# Substitutions in a nanobody against ribosomal protein bS6

Our target is the small ribosomal subunit protein bS6 from Candidatus Levybacteria.

Target sequence: MRKYQLVVVLKPDLKKDQKDKLFTDVKKLMGNVSGDKLESLGEKKLSYPIKRERRGEFAVLAFEADNIAQDFNKRIGIKEEVLRHLLVRN

Starting nanobody, numbered sequentially along the chain: QVQLVETGGGLVQPGGSLRLSCTASGFTVSDYIMTWYRQAPGKQRELVAVIINDNGLTNYTDSVRGRFTISRDNTKNMVYLQMNSLKPEDTAVYYCNVLFSESWGQGTQVTVSS

This is the structural model for those sequences.
Amino acid sequence: MRKYQLVVVLKPDLKKDQKDKLFTDVKKLMGNVSGDKLESLGEKKLSYPIKRERRGEFAVLAFEADNIAQDFNKRIGIKEEVLRHLLVRN
Amino acid sequence: QVQLVETGGGLVQPGGSLRLSCTASGFTVSDYIMTWYRQAPGKQRELVAVIINDNGLTNYTDSVRGRFTISRDNTKNMVYLQMNSLKPEDTAVYYCNVLFSESWGQGTQVTVSS
């Protein structure tokens, strides 16, 4: 198992149910994931508008996985709730 | 006005060390995810290090892991990159930025050469 961190910037004002569904979907895109921990870093001003939003909620999902699907970056990038993402590996 | 100024670059021999500094004005570095990027001649800018929070949640590109350390001093509103065991392939202009920002400063040149 390899440790990963996924930083996401989410549209502002998502409701809890919307966020819960989003992260369930994101974990499905990752495949076999364990040890996941989500930390919200709060809403922050963006340096430029993204999808017409000037603010976004920053969050980090720390997790362990054997492999990340090769198309993960593409599939998460098309989700309307996700303004930006960065996947980093330890 | 938002501004980031990188300093501390220079010429160093292989195996040497440098500490880069990034002074922020117009915003508070602890409110953001801060990064260091570098750009070697003829190459695209690449992520080097990220500090997500002050509780040790940091990450590095594989080529610098174990040699470079990102940190910040929130009382001085500064971000640092401690670079140890420098190699010629670390030669580049180094830039400090807020994660996902498209606005870049001038950077600071690091040259590792015999």
């Amino acid at each position: 198992m390899r440790k990963y961190q996924l930083v996401v910037v989410l549209k502002p004002d998502l409701k809890k149910d919307q966020k819960d569904k989003l992260f369930t979907d994101v974990k499905k895109l990752m495949g076999n994931v364990s040890g996941d921990k989500l930390e919200s870093l709060g809403e922050k001003k963006l340096s430029y508008p993204i999808k017409r939003e000037r603010r976004g909620e920053f969050a980090v999902l720390a997790f362990e996985a054997d492999n990340i699907a090769q198309d993960f970056n593409k599939r998460i990038g098309i989700k309307e709730e996700v303004l930006r993402h960065l996947l980093v590996r330890n | 006005q938002v501004q980031l100024v990188e300093t501390g670059g220079g010429l160093v021999q292989p195996g040497g060390s440098l500490r880069l500094s990034c002074t922020a004005s117009g915003f508070t570095v602890s409110d953001y995810i801060m990064t260091w990027y570098r750009q070697a001649p003829g190459k695209q800018r690449e992520l080097v290090a990220v500090i997500i929070n002050d509780n040790g949640l940091t990450n590095y590109t594989d080529s610098v892991r174990g040699r470079f350390t990102i940190s910040r001093d929130n009382t001085k509103n500064m971000v640092y990159l401690q670079m140890n065991s420098l190699k010629p392939e670390d030669t580049a202009v180094y830039y400090c930025n807020v994660l996902f920002s498209e606005s870049w400063g001038q950077g600071t040149q690091v040259t590792v050469s015999s």

Every structure and effect here comes from computer prediction, and none has been measured.

1. We begin by changing the binder's isoleucine 52 to tryptophan, in CDR2, where the isoleucine rests against target Val60. For binding to the target, this substitution is predicted to be strongly detrimental. The mutant cannot be placed reliably on the target, perhaps because the large indole ring has no room.

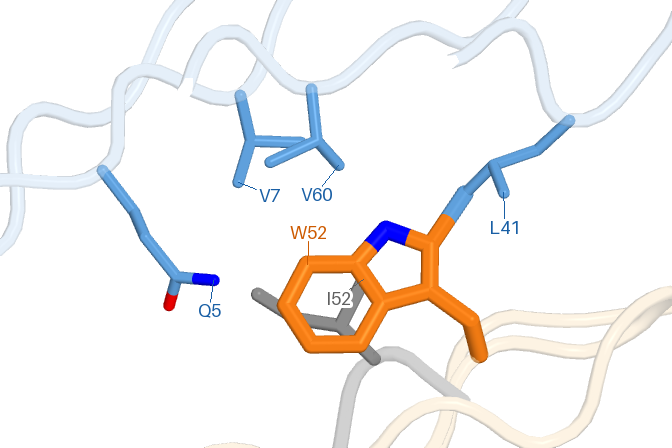
Isoleucine 52 to tryptophan, with the old side chain gray, the new one orange, and target Gln5, Val7, Leu41 and Val60 blue. The close-ups each come from a single predicted structure, whose polar contacts are dashed; the description keeps to bonds found in a majority of the models.

2. From the starting sequence again, we change isoleucine 52 to valine and phenylalanine 100 to glycine. Ile52 touches target Val60, while Phe100, in CDR3, lies against target Val9, Phe58, Arg84, His85 and Leu86. Once both are in the sequence, predicted affinity is much lower. No dependable binding arrangement emerges. Both substitutions remove nonpolar surface, and either could be responsible.

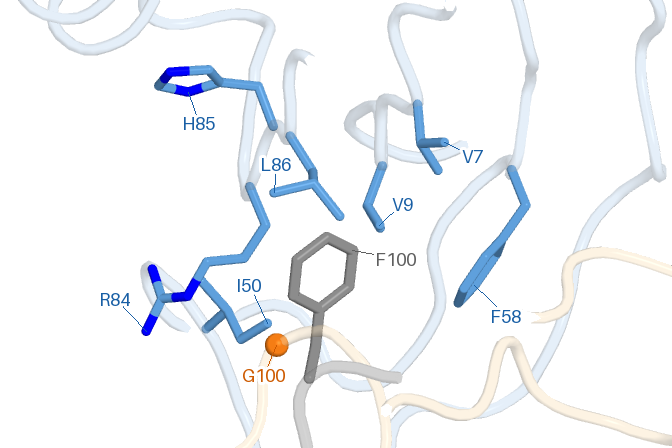
Phenylalanine 100 to glycine, with target Val9, Phe58, Arg84, His85 and Leu86.

3. Now take phenylalanine 100 to serine alone. Besides its ring contacts, Phe100 makes a backbone hydrogen bond to target Tyr48. If you make this substitution, predicted binding goes down sharply. The complex is uncertain, but a small polar side chain probably cannot replace the ring's packing.

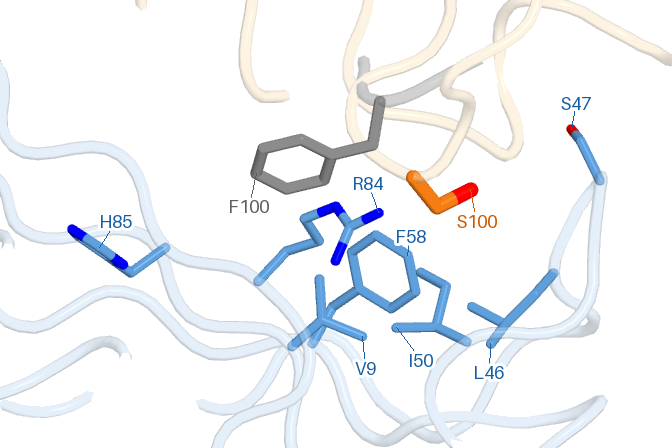
Phenylalanine 100 to serine, with target Val9, Phe58, Arg84 and His85.

4. In CDR2, we change asparagine 53 to proline and asparagine 59 to leucine. Asn53 hydrogen-bonds to target Glu39; Asn59 bonds to target Gln5 and Asn90 and touches Val88. For binding, the pair is predicted to be strongly detrimental. We get no trustworthy placement. Neither new side chain can hydrogen-bond, and proline may distort the loop, but we cannot separate these effects.

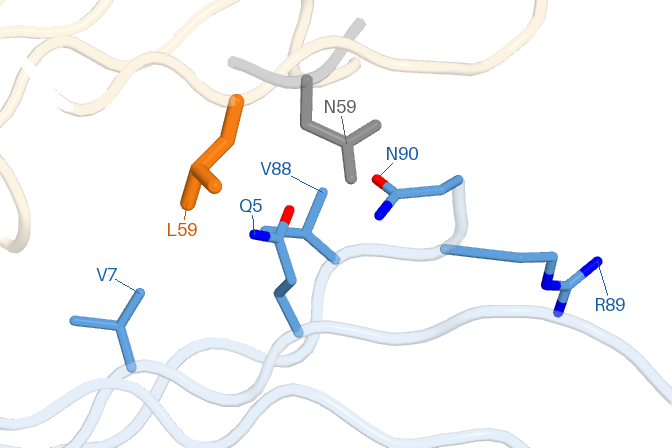
Asparagine 59 to leucine, with target Gln5, Val88, Arg89 and Asn90.

5. Next is phenylalanine 100 to threonine, replacing the ring that meets target Val9 and Phe58. Once threonine is in the sequence, affinity is expected to be lower. Its contacts are unresolved, though this short, partly polar side chain seems unlikely to cover the same patch.

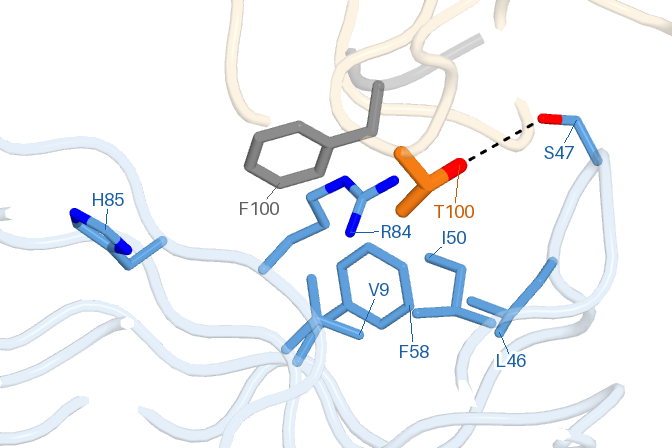
Phenylalanine 100 to threonine, with target Val9, Phe58, Arg84 and His85.

6. Phenylalanine 100 to isoleucine offers that same target patch a branched hydrocarbon. If you make this substitution, predicted binding goes down, so the starting design remains our baseline. The mutant's position is again unclear. Hydrophobicity alone appears insufficient, and the ring's size or flatness may matter.

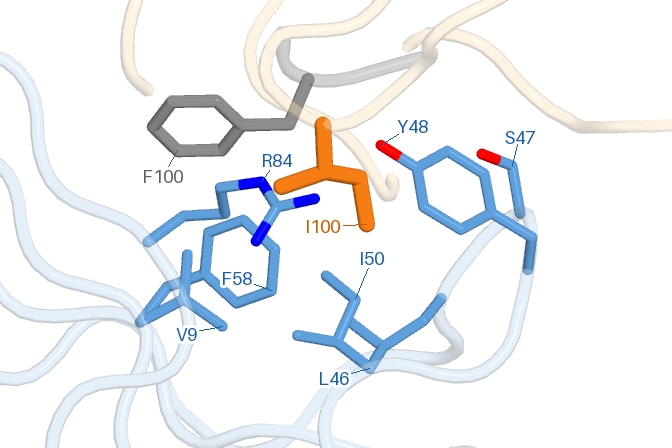
Phenylalanine 100 to isoleucine, with target Val9, Tyr48, Phe58 and Arg84.

7. We change asparagine 55 to arginine in CDR2 and glutamate 102 to arginine in CDR3. Asn55 has no consistent partner, and Glu102 leans on target Tyr48. For binding, the pair is predicted to be beneficial, and it becomes the baseline. Arg55 forms a salt bridge with target Glu39, and binder Leu57 gains contact with target Val60. Arg102 still touches target Tyr48, though near the target's positive Arg84. The salt bridge plausibly helps, but this mutant alone cannot assign credit.

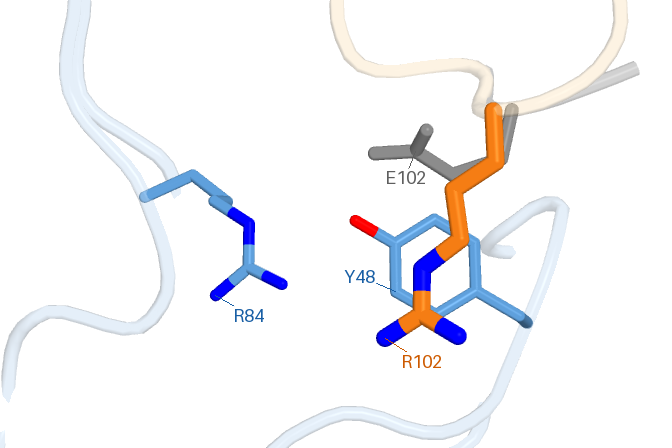
Glutamate 102 to arginine, with target Tyr48 and Arg84.

8. On that baseline, we change isoleucine 52 to phenylalanine and asparagine 53 to leucine. Here Ile52 touches target Val7 and Val60, and Asn53 bonds to target Glu39. Once both are in, predicted affinity is much lower. Phe52 keeps those contacts and adds target Gln5, Leu53 trades the hydrogen bond for contact with target Leu41, and binder Leu57 leaves target Val60. Crowding, the lost bond or both could explain it.

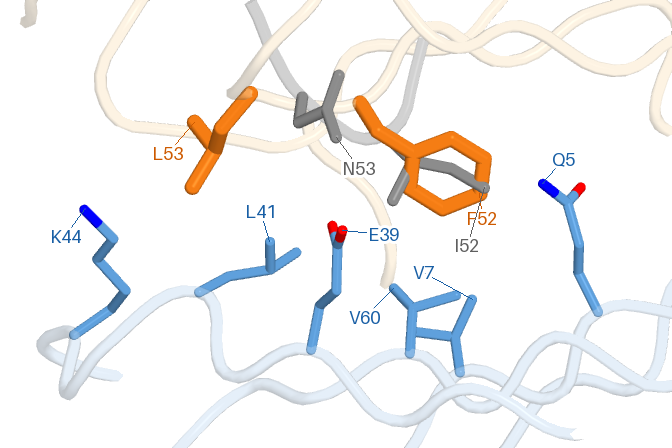
Isoleucine 52 to phenylalanine and asparagine 53 to leucine, with target Gln5, Val7, Glu39, Leu41 and Val60.

9. Consider serine 101 to aspartate, in CDR3, where the serine only grazes target Ser47. If you make this substitution, predicted binding goes up, and we carry it forward. Asp101 hydrogen-bonds to that target serine, probably because its carboxylate reaches farther and is a good acceptor. Binder Tyr32 also gains contact with target Lys44, and binder Leu99 with target Val7.

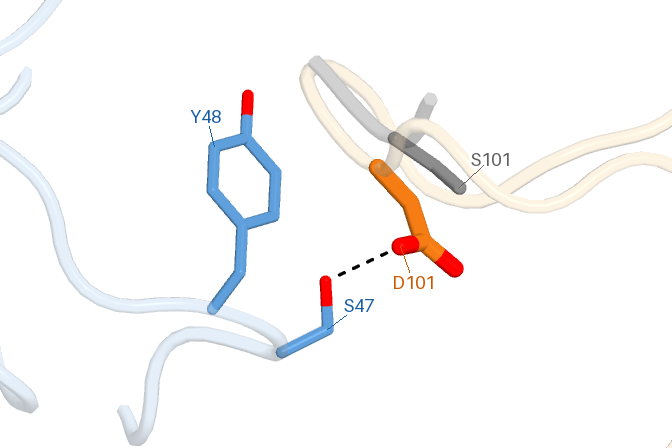
Serine 101 to aspartate, with target Ser47 and Tyr48.

10. Now we try isoleucine 52 to valine alone. In this baseline, Ile52 meets target Gln5, Val7 and Val60. For binding, the substitution is predicted to be strongly detrimental. Val52 touches target Leu41 instead, and binder Tyr32 loses target Lys44. Valine is just one carbon smaller, which suggests that this site needs a close fit.

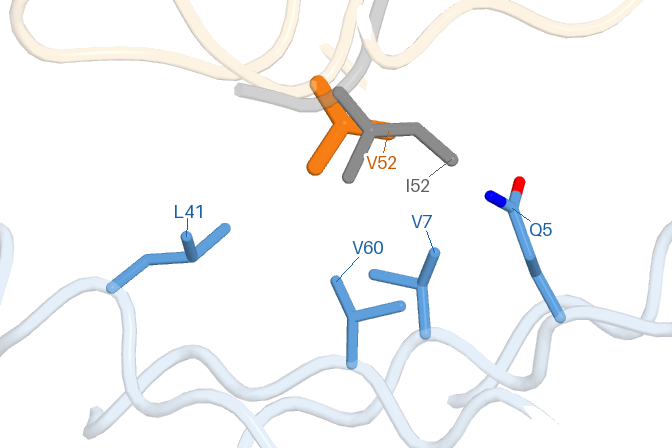
Isoleucine 52 to valine, with target Gln5, Val7, Leu41 and Val60.

11. We return arginine 55 to asparagine, replacing the residue that pairs with target Glu39. Once asparagine is back, predicted affinity is lower. Asn55 finds no lasting partner, although binder Asn59 gains a bond to the backbone of target Arg89. This isolates a contribution from Arg55, most likely its attraction to the glutamate.

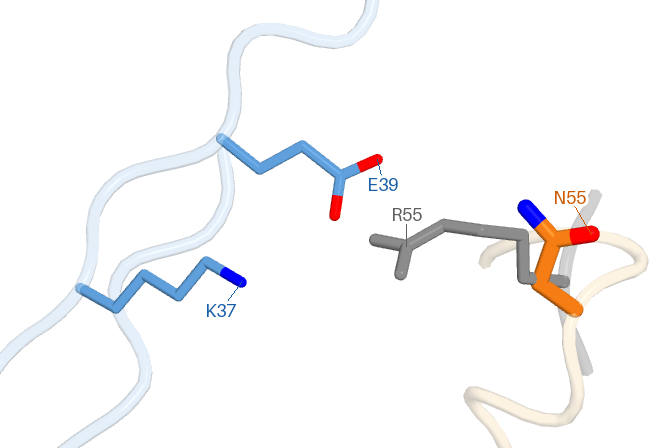
Arginine 55 to asparagine, with target Lys37 and Glu39.

12. Next comes threonine 58 to leucine, in CDR2, where the threonine just brushes target Gln5. If you make this substitution, modelled binding goes down. Leu58 only skims target Gln5 and Asn90, while binder Arg65 now sits near target Arg89. Repulsion between those arginines might contribute, but the local contacts explain little.

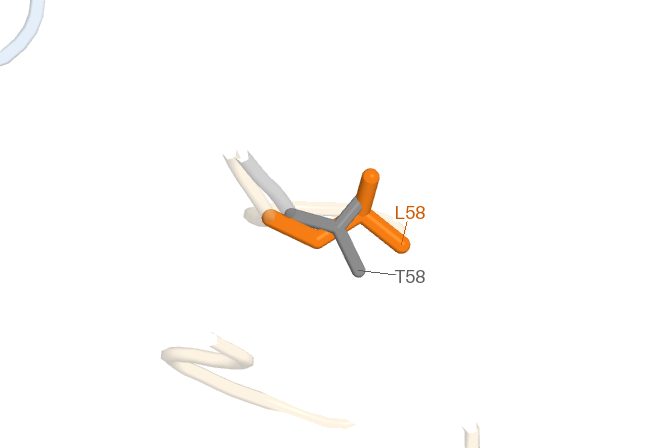
Threonine 58 to leucine, with no target residue near enough to draw.

13. We change arginine 102 to asparagine, where the binder lies against target Tyr48. For binding, this is predicted to be detrimental. Asn102 still touches the tyrosine, so the contacts give no clear explanation. Arginine's longer side chain may cover the ring better.

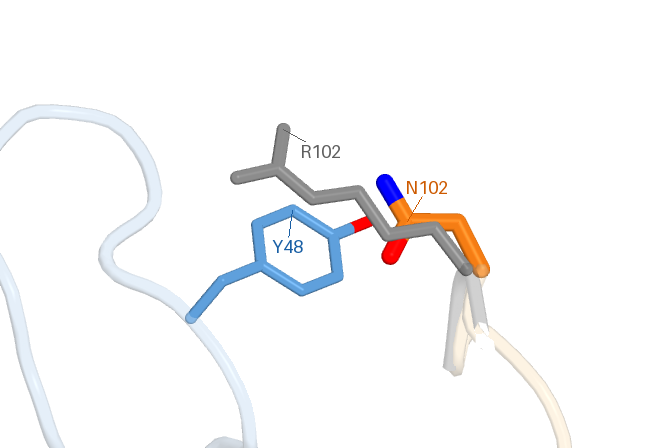
Arginine 102 to asparagine, with target Tyr48.

14. This mutant combines leucine 99 to valine with arginine 102 to phenylalanine, both in CDR3. Leu99 rests on target Val7 and Leu86, and Arg102 on target Tyr48. Once both are in, computed affinity is much lower. Val99 only grazes target Phe58 and Leu86, and Phe102 hardly reaches target Tyr48 and Arg84, though binder Phe100 gains target Val7. Looser packing at either position could be the cause.

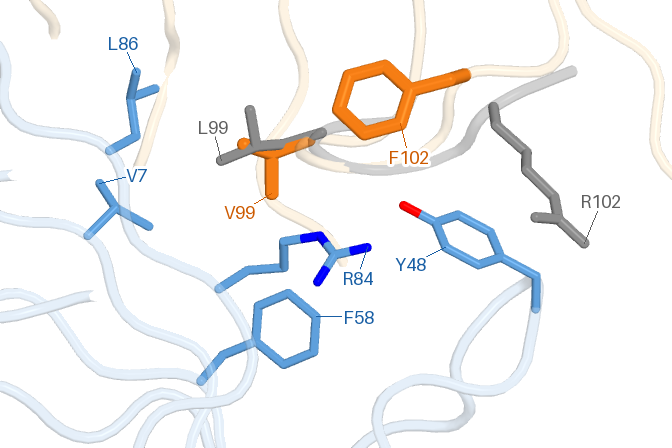
Leucine 99 to valine and arginine 102 to phenylalanine, with target Val7, Tyr48, Phe58, Arg84 and Leu86.

15. Take valine 50 to methionine, in CDR2, where the valine makes no consistent target contact. If you make this substitution, predicted binding goes up, giving us a new baseline. Met50 reaches target Leu86 and Val88, so its long, flexible side chain probably fills a nonpolar gap. New hydrogen bonds involving backbone atoms link binder Tyr32, Thr58 and Asn59 to target Lys45, Gln5 and Arg89, respectively. In exchange, binder Leu47, Ile52 and Asn59 lose their respective contacts with target Leu86, Gln5 and Asn90.

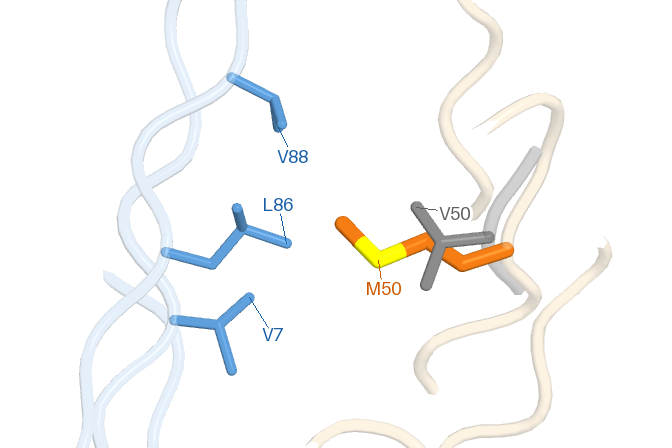
Valine 50 to methionine, with target Val7, Leu86 and Val88.

16. Now we change methionine 50 to phenylalanine, at the contact with target Leu86 and Val88. For binding, this is predicted to be strongly detrimental. Phe50 keeps both partners and adds target Val7, but the hydrogen bonds that arrived with methionine disappear as other contacts form. The rigid ring may push the binder into a poorer fit.

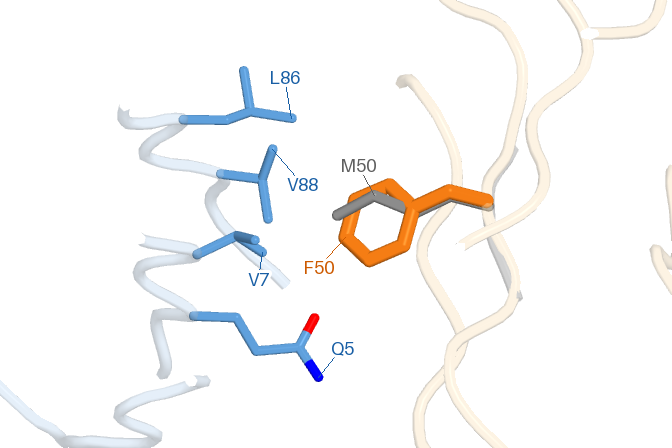
Methionine 50 to phenylalanine, with target Gln5, Val7, Leu86 and Val88.

17. With Met50 in the baseline, we revisit arginine 102 to asparagine, beside target Tyr48. Once it is in the sequence, predicted affinity is lower. Asn102 keeps that contact, but binder Tyr32 loses its bond to the backbone of target Lys45. The preference for arginine holds in both backgrounds, perhaps through subtle differences in packing.

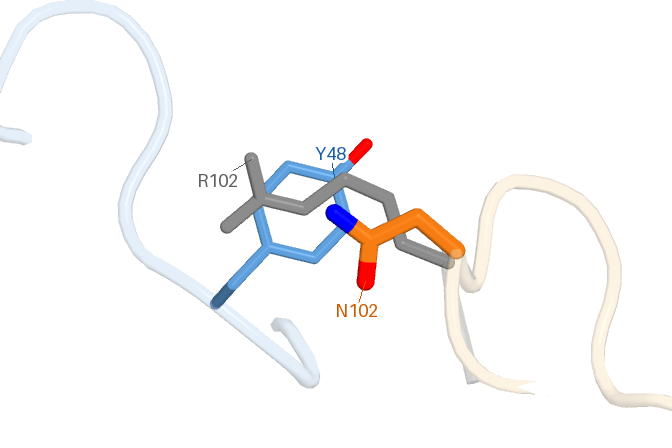
Arginine 102 to asparagine, beside target Tyr48.

18. We pair aspartate 31 to asparagine, in CDR1, with arginine 102 to asparagine. Asp31 makes a backbone hydrogen bond to target Lys44, and Arg102 touches target Tyr48. If you make both, predicted binding goes down. Both contacts survive, while binder Tyr32 again loses its bond to target Lys45. The substitution at 102 could account for this, leaving the effect of Asn31 uncertain.

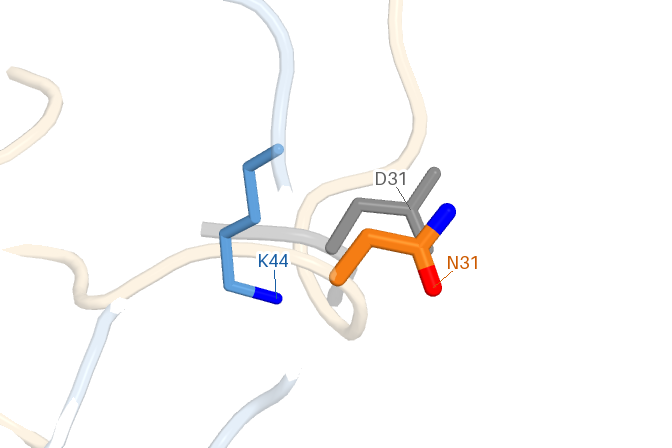
Aspartate 31 to asparagine, with target Lys44.

19. We change isoleucine 52 to lysine and arginine 102 to glutamate, where the binder touches target Val60 and Tyr48, respectively. For binding, the pair is predicted to be strongly detrimental. Both contacts persist, and hydrogen bonds form from Lys52 to target Gln5 and from Glu102 to target Tyr48. Among other shifts, however, binder Tyr32, Met50 and Asn53 lose their respective links to target Lys45, Leu86 and Glu39. Placing lysine's charge against a nonpolar surface may be costly, though neither substitution is isolated.

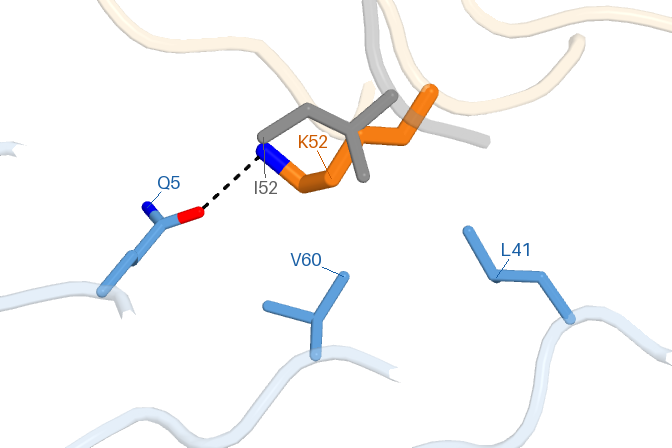
Isoleucine 52 to lysine, with target Gln5, Leu41 and Val60.

The best design overall is mutant 15, predicted to bind far better than the start. It carries valine 50 to methionine, asparagine 55 to arginine, serine 101 to aspartate and glutamate 102 to arginine, and its interface is modelled with confidence.

Final sequence: QVQLVETGGGLVQPGGSLRLSCTASGFTVSDYIMTWYRQAPGKQRELVAMIINDRGLTNYTDSVRGRFTISRDNTKNMVYLQMNSLKPEDTAVYYCNVLFDRSWGQGTQVTVSS

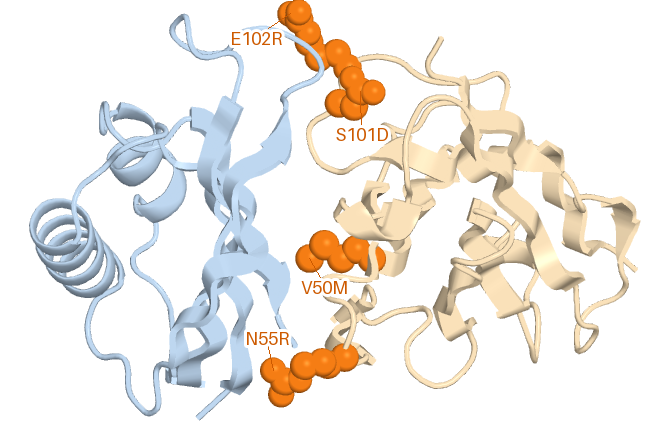
The whole final complex, with the target pale blue, the binder pale orange and side chains that differ from the start as orange spheres.

So what does this target want? The predictions favor closely fitted nonpolar side chains against its strands: flexible Met50 on target Leu86 and Val88, Ile52 on target Val60, and aromatic Phe100 on the patch around target Val9 and His85. Binder Leu99 adds packing on target Val7 and Leu86, though it is never varied alone.

Around that core, they favor an acceptor, Asp101, facing target Ser47, and the long Arg102 over asparagine beside target Tyr48. They also favor positive Arg55, although its salt bridge to target Glu39 is not a steady contact in the final model. Binder Asn53 and Asn59 supply hydrogen bonds to target Glu39 and Gln5 that appear worth keeping.

The predictions argue against shrinking the side chain at binder position 100, putting phenylalanine at 50, or making 52 smaller, bulkier or charged. And they warn us that a mutant can gain a contact while its predicted binding falls.